Biochemist: A tryptophan sits on the target's helix, facing the binder. The target is TsaE, a tRNA threonylcarbamoyladenosine biosynthesis protein from unclassified Armatimonadota, and the binder is an 83-residue minibinder.

Target: MFLPDEAATLAAGAWLAAVLLPGDVVELHGPLGAGKTTLVRGILRARGWAGAVRSPSFNLLSVYDFELPVAHLDLYRLESPEGIGLEDLLHTHIILIEWPKGLDELVDEESRWRVEIVPVEPEGRELIVTPPQGRTIPALT

Starting binder: QKKLNPEQLEKAILKVLKILQRLLKFINMEVVGPREIEHTDDGEAIARQVLEDEDGDKWELEVRGEFNEDGERIKLRIRFSKQ

Structure prediction before any mutation:
Amino acid sequence: MFLPDEAATLAAGAWLAAVLLPGDVVELHGPLGAGKTTLVRGILRARGWAGAVRSPSFNLLSVYDFELPVAHLDLYRLESPEGIGLEDLLHTHIILIEWPKGLDELVDEESRWRVEIVPVEPEGRELIVTPPQGRTIPALT
Amino acid sequence: QKKLNPEQLEKAILKVLKILQRLLKFINMEVVGPREIEHTDDGEAIARQVLEDEDGDKWELEVRGEFNEDGERIKLRIRFSKQ
Repeated sequence: MFLPDEAATLAAGAWLAAVLLPGDVVELHGPLGAGKTTLVRGILRARGWAGAVRSPSFNLLSVYDFELPVAHLDLYRLESPEGIGLEDLLHTHIILIEWPKGLDELVDEESRWRVEIVPVEPEGRELIVTPPQGRTIPALT
Repeated sequence: QKKLNPEQLEKAILKVLKILQRLLKFINMEVVGPREIEHTDDGEAIARQVLEDEDGDKWELEVRGEFNEDGERIKLRIRFSKQ
């Protein structure tokens, strides 16, 4: 059902789900297979999503219409996020972006999370989480 | 504008560690042994906890926090690695 080396990634996702705000953009960095989509799954499950979660790489975008909606984007195949309607989602959605690029002119640093996920030897994961500029994380108060 | 002090940094990372431990227990990871706390010469705070999976394998959860260059944000490193 679930692999132990993904456990902390799923737990980190659930933790992030509790501290993310409308309009937050989460950049998901890391090599292929590092756990970016696993982190998204943790976030979405914590918000009540029971369905499958896959990277939207061929569809570019998946939208989850919760009371606080979430958008999941994969920019791997694009040169920029222009033309996919990202601007329509800013300020109202939590936006989770795999393979982030071209965001500096679109996303304010006060809403921008950076998460890097890397595998560790012999088995495990390391996540590096940088919160938005000026953000006090509620779990830390 | 001034930053969190070392005691506040320790409290912050311990809160994150405890939340992660709690969530990991819901997915069958059990806490074993004592929690360890460390402060580095570089001003980081580190909390560590060993957990055990269903197969009896041991894993270490490490939460490390440091102030960003702006002195206002806490950058977190969460490491979960098989022993």

Structural biologist: That is W15. The binder's first helix covers it, while the binder's fourth strand pairs with the target strand running from R125 to V129. Every structure and binding effect here comes from computation, not experiment.

Biochemist: Binder R73 hydrogen-bonds to the backbone of target P131 and touches Q133, and I78 pairs with target L127. Could R73Q with I78E weaken the interaction?

Structural biologist: Yes, it likely weakens it greatly, and no reliable pose emerges. Glutamate may bury a charge beside the paired strands, though losing the arginine could also matter.

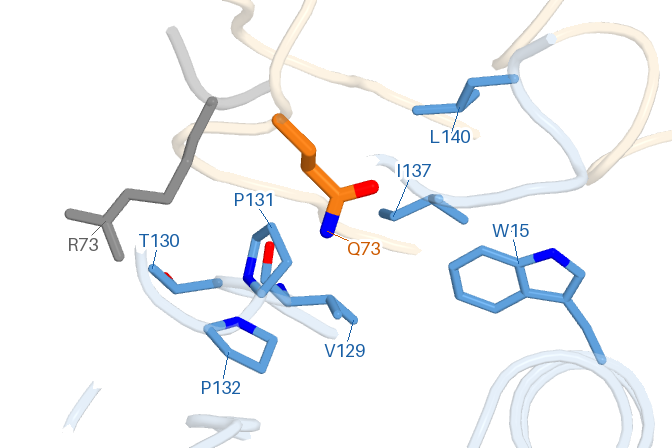
R73Q overlaid on the parent's pose near target P131 and P132, with the old side chain gray, the new one orange and target residues blue. Only one of the repeated predictions is pictured each time, with dashes for its possible hydrogen bonds; the text follows the consensus of the predictions, so the two can differ.

Biochemist: Binder R77 rests on target I128, and R79 on V120 and E126. What does R77W with R79H do to affinity?

Structural biologist: It lowers predicted affinity sharply, leaving the pose uncertain. Long, positive side chains probably suit the acidic E126 better than rings do.

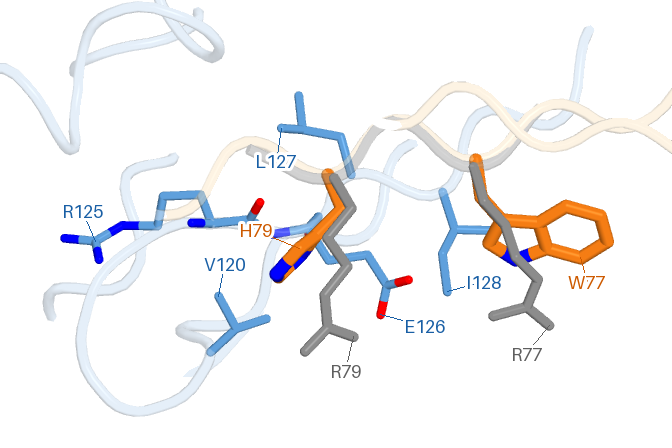
R77W and R79H overlaid on the parent's pose near target V120, E126 and I128.

Biochemist: Binder K15 touches target A139 and L140 and bonds to the T141 backbone, while I19 lies against W15. Will K15M with I19V let the binder engage more strongly?

Structural biologist: No, about as strongly in the model. M15 keeps only A139, while V19 touches both W15 and L140, so losses and gains may cancel.

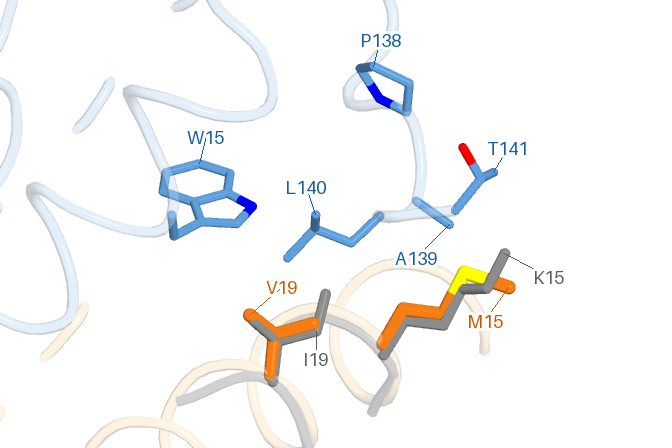
K15M and I19V beside target W15, A139 and L140.

Biochemist: Binder L4 has no steady contact, and A12 touches target L140. Could L4F with A12Q weaken the interaction?

Structural biologist: Unlikely; it should strengthen it, and this variant becomes the parent. F4 reaches target T136, and Q12 lies against I137 and hydrogen-bonds to its backbone. Binder R73 also gains a salt bridge to target E109, though K15 loses its T141 bond. Either larger side chain may help secure the target's C-terminal tail.

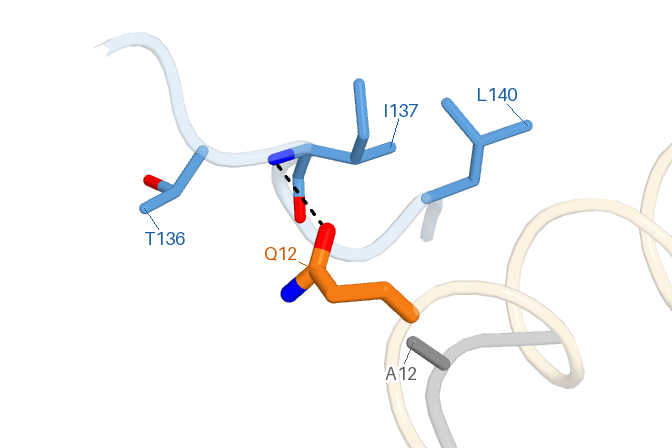
A12Q beside target T136, I137 and L140.

Biochemist: Binder W59 covers target P4, D5 and E123, and R77 now forms a salt bridge with E126 besides touching I128. What does W59E with R77K do to affinity?

Structural biologist: Predicted affinity falls steeply, with no dependable pose. Glutamate would face the acidic D5 and E123, so repulsion is plausible, but the shorter lysine may contribute.

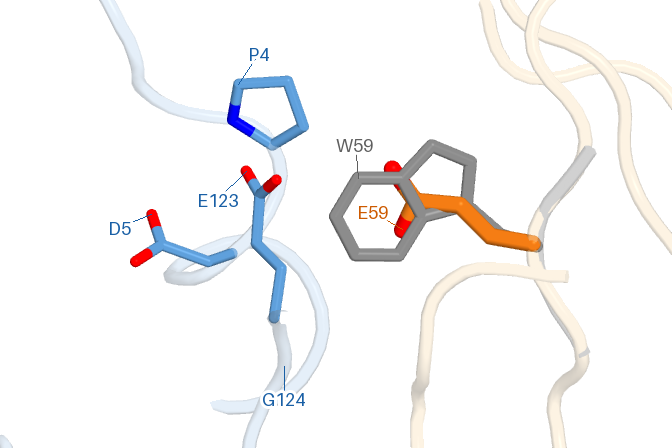
W59E overlaid on the parent's pose near target P4, D5 and E123.

Biochemist: Binder I19 touches target W15 and L140, while S81 only grazes V120, E123 and G124. Will I19V with S81D let it engage more strongly?

Structural biologist: No, less strongly, by prediction. V19 keeps both partners, and D81 settles against V120. I suspect the added negative charge near E123, although the mutations come together.

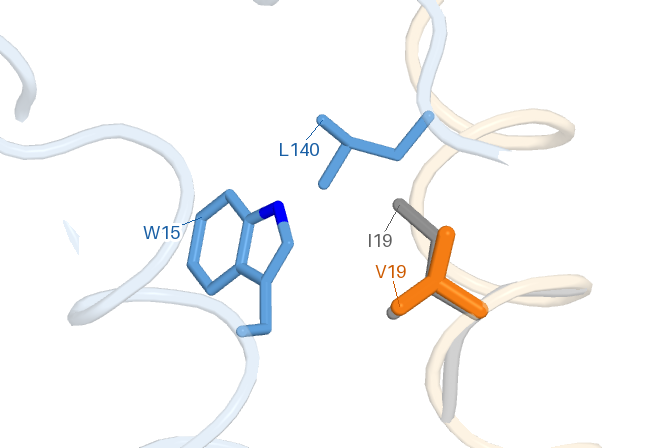
I19V beside target W15 and L140.

Biochemist: Could S81A alone, at that lightly touching serine, weaken the interaction?

Structural biologist: Unlikely; it should stay similar. Alanine grazes the same residues, suggesting that the hydroxyl adds little.

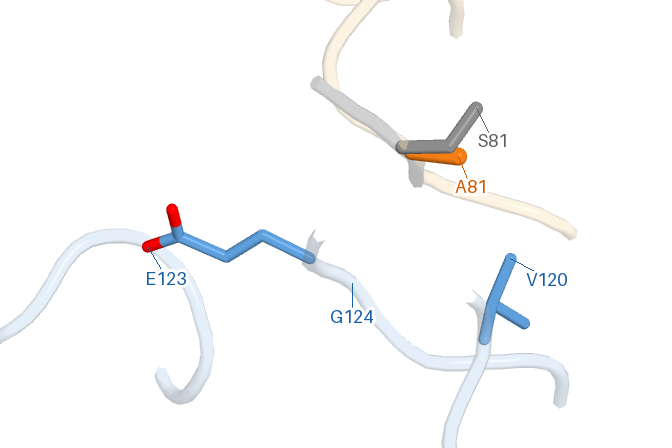
S81A beside target V120, E123 and G124.

Biochemist: Binder I74 touches target P131. What does I74M do to affinity?

Structural biologist: It raises predicted affinity, giving a new parent. Methionine keeps P131 and also reaches I137. Its longer, flexible chain probably bridges those nonpolar residues better than branched isoleucine can.

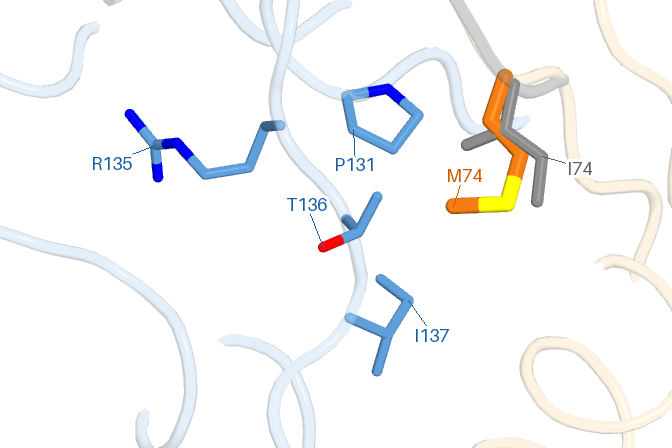
I74M beside target P131 and I137.

Biochemist: Binder I27 sits against target F2 and A7, and I19 against W15 and L140. Will I19V with I27E let it engage more strongly?

Structural biologist: No, the modelled strength is about the same. Both positions keep their partners, and E27 adds a salt bridge to target R45. That may offset the cost of putting a charge on a greasy patch.

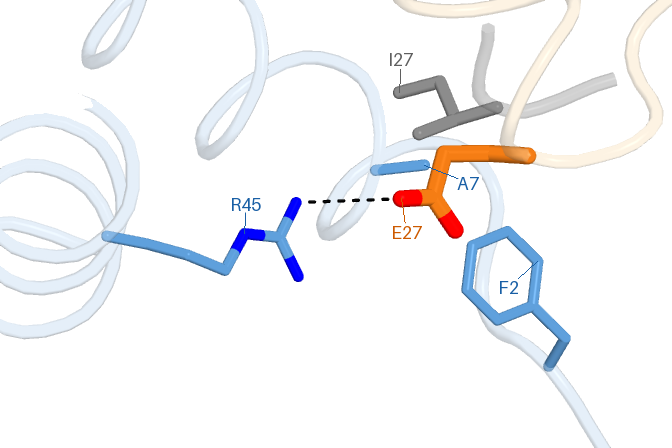
I27E beside target F2, A7 and R45.

Biochemist: Back at the parent's I27, on target F2 and A7, now add binder E72, which hydrogen-bonds to Q133 and the G134 backbone. Could I27F with E72N weaken the interaction?

Structural biologist: Unlikely; it should strengthen it, and both mutations are carried forward. F27 extends the contact to target L10 and A11. N72 keeps the backbone bond and simply rests against Q133, while binder R22 gains a bond to the L140 backbone. The ring plausibly fills the nonpolar patch better, but its share isn't isolated.

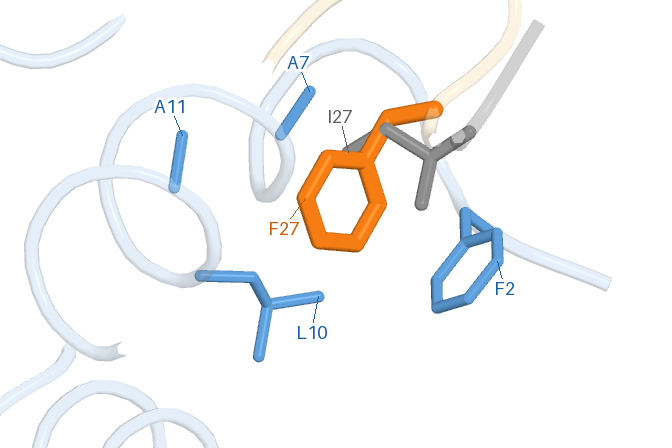
I27F beside target F2, A7, L10 and A11.

Biochemist: Binder K2 just brushes target G134, and I19 still meets W15 and L140. What does K2H with I19V do to affinity?

Structural biologist: Nothing meaningful; predicted affinity holds steady. H2 stays peripheral, and valine seems large enough to keep both contacts.

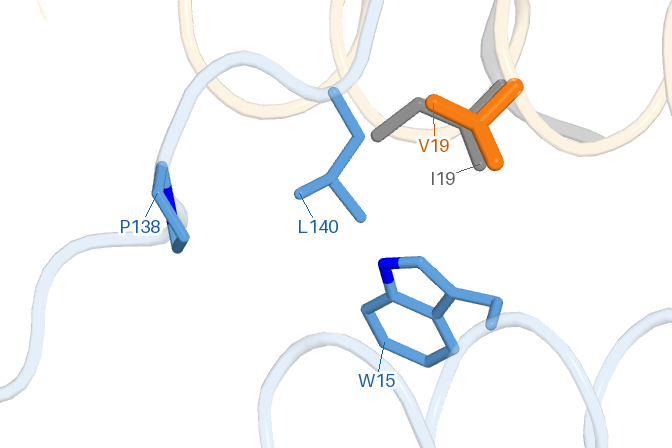
I19V beside target W15, P138 and L140.

Biochemist: Binder K15 now bonds to the backbone of target I137, and W59 covers P4, D5 and E123. Will K15R with W59K let it engage more strongly?

Structural biologist: No, about as strongly, as computed. R15 keeps the bond and adds P138 and A139. K59 retains P4 and forms a salt bridge with E123. The ring thus seems replaceable here, which fits charge being the trouble with glutamate.

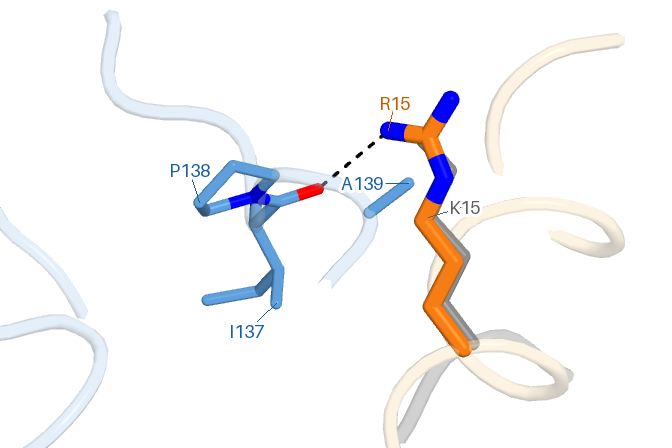
K15R beside target I137, P138 and A139.

Biochemist: Binder N72 touches target Q133 and pairs with G134, and I19 lies on W15 and L140. Could I19V with N72D weaken the interaction?

Structural biologist: Unlikely; it should stay similar. V19 keeps its partners, and D72 adds a hydrogen bond to Q133, while binder M74 loses target I137. The backbone bond persists, perhaps explaining why position 72 accepts different polar residues.

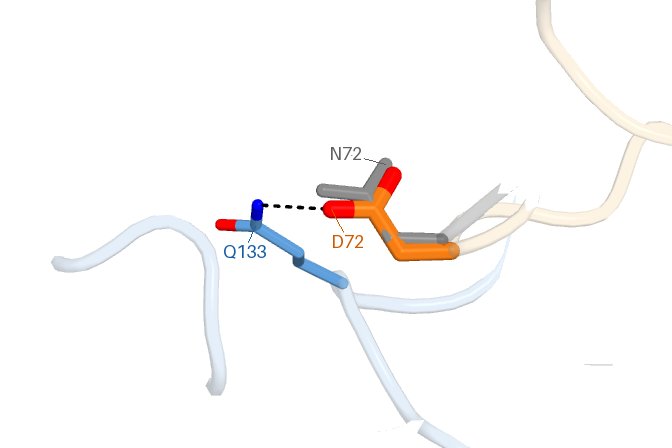
N72D beside target Q133.

Biochemist: Binder K75 lies across target I128, and K2 skims G134. What does K2H with K75Q do to affinity?

Structural biologist: Little, by prediction. H2 makes no steady contact, and Q75 still covers I128, so that contact probably needs no charge.

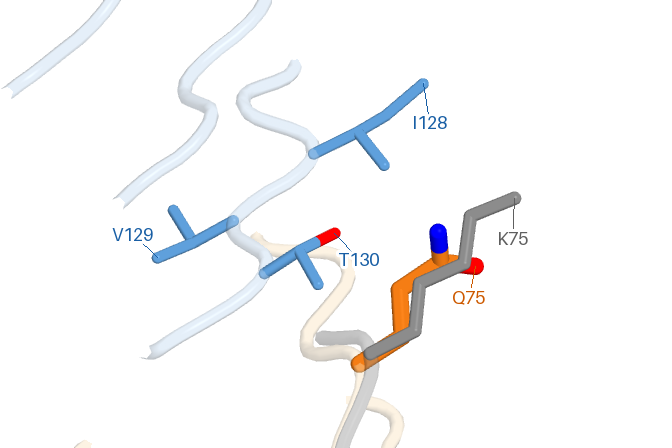
K75Q beside target I128, V129 and T130.

Biochemist: Binder Q8 has no lasting target contact. Will Q8H let it engage more strongly?

Structural biologist: No, it is expected to bind about as strongly. Histidine finds no steady partner either, so this position seems to matter little.

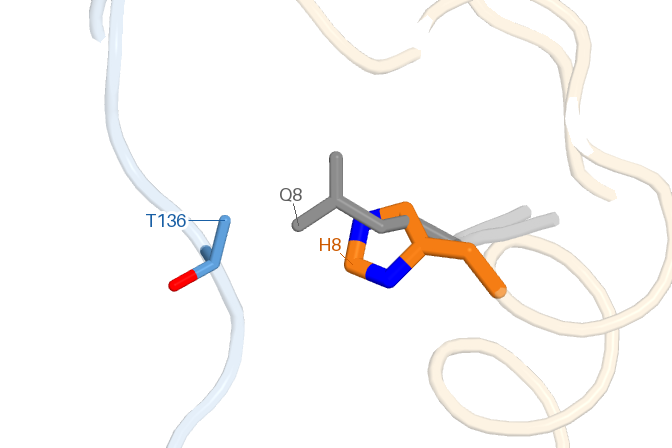
Q8H near target T136.

Biochemist: With binder K2 skimming target G134 and K15 bonded to the I137 backbone, could K2H with K15N weaken the interaction?

Structural biologist: Unlikely; it should stay similar. H2 has no steady contact, and N15 trades the bond for contact with A139. Other contacts shift both ways, without clearly explaining why the loss is tolerated.

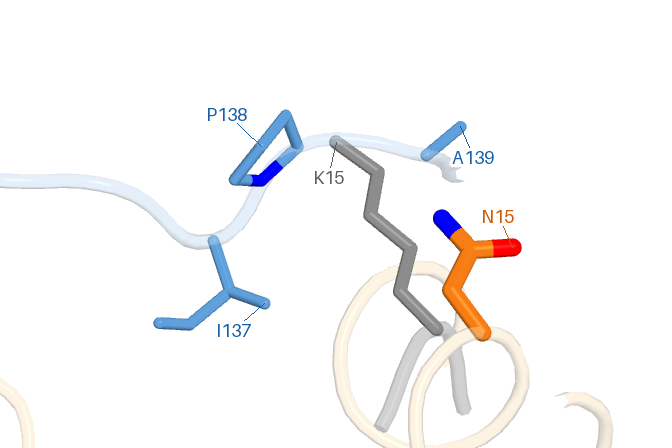
K15N beside target I137, P138 and A139.

Biochemist: Which design is best overall?

Structural biologist: The parent carrying L4F, A12Q, I27F, E72N and I74M. It has a confident modelled interface and is predicted to bind far better than the start.

Final binder: QKKFNPEQLEKQILKVLKILQRLLKFFNMEVVGPREIEHTDDGEAIARQVLEDEDGDKWELEVRGEFNEDGNRMKLRIRFSKQ

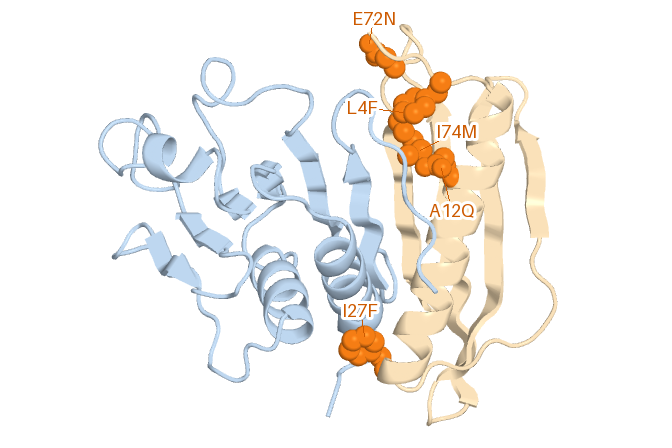
The final complex, with the target pale blue, the binder pale orange and side chains that differ from the start as orange spheres.

Biochemist: So what does this target want from a binder?

Structural biologist: The predictions favor a nonpolar helix face, with binder V16, I19 and L23 on target W15, L20 and L24 on A11, and F27 on the patch around F2 and L10. Beside it, binder L76, I78, F80 and K82 pair their backbones with the target's strand edge. The target's tail favors side chains with reach: methionine at 74, the only gain traced to a single mutation, and F4 with Q12.

They also favor keeping binder R73, R77, R79 and K82 near target E109, E126 and E123. Positions 2, 8, 15, 72 and 75 look tolerant, and 19 accepts valine. Avoid acidic residues at 59, 78 and 81, and rings replacing R77 and R79, bearing in mind that each of those warnings rests on a paired mutation.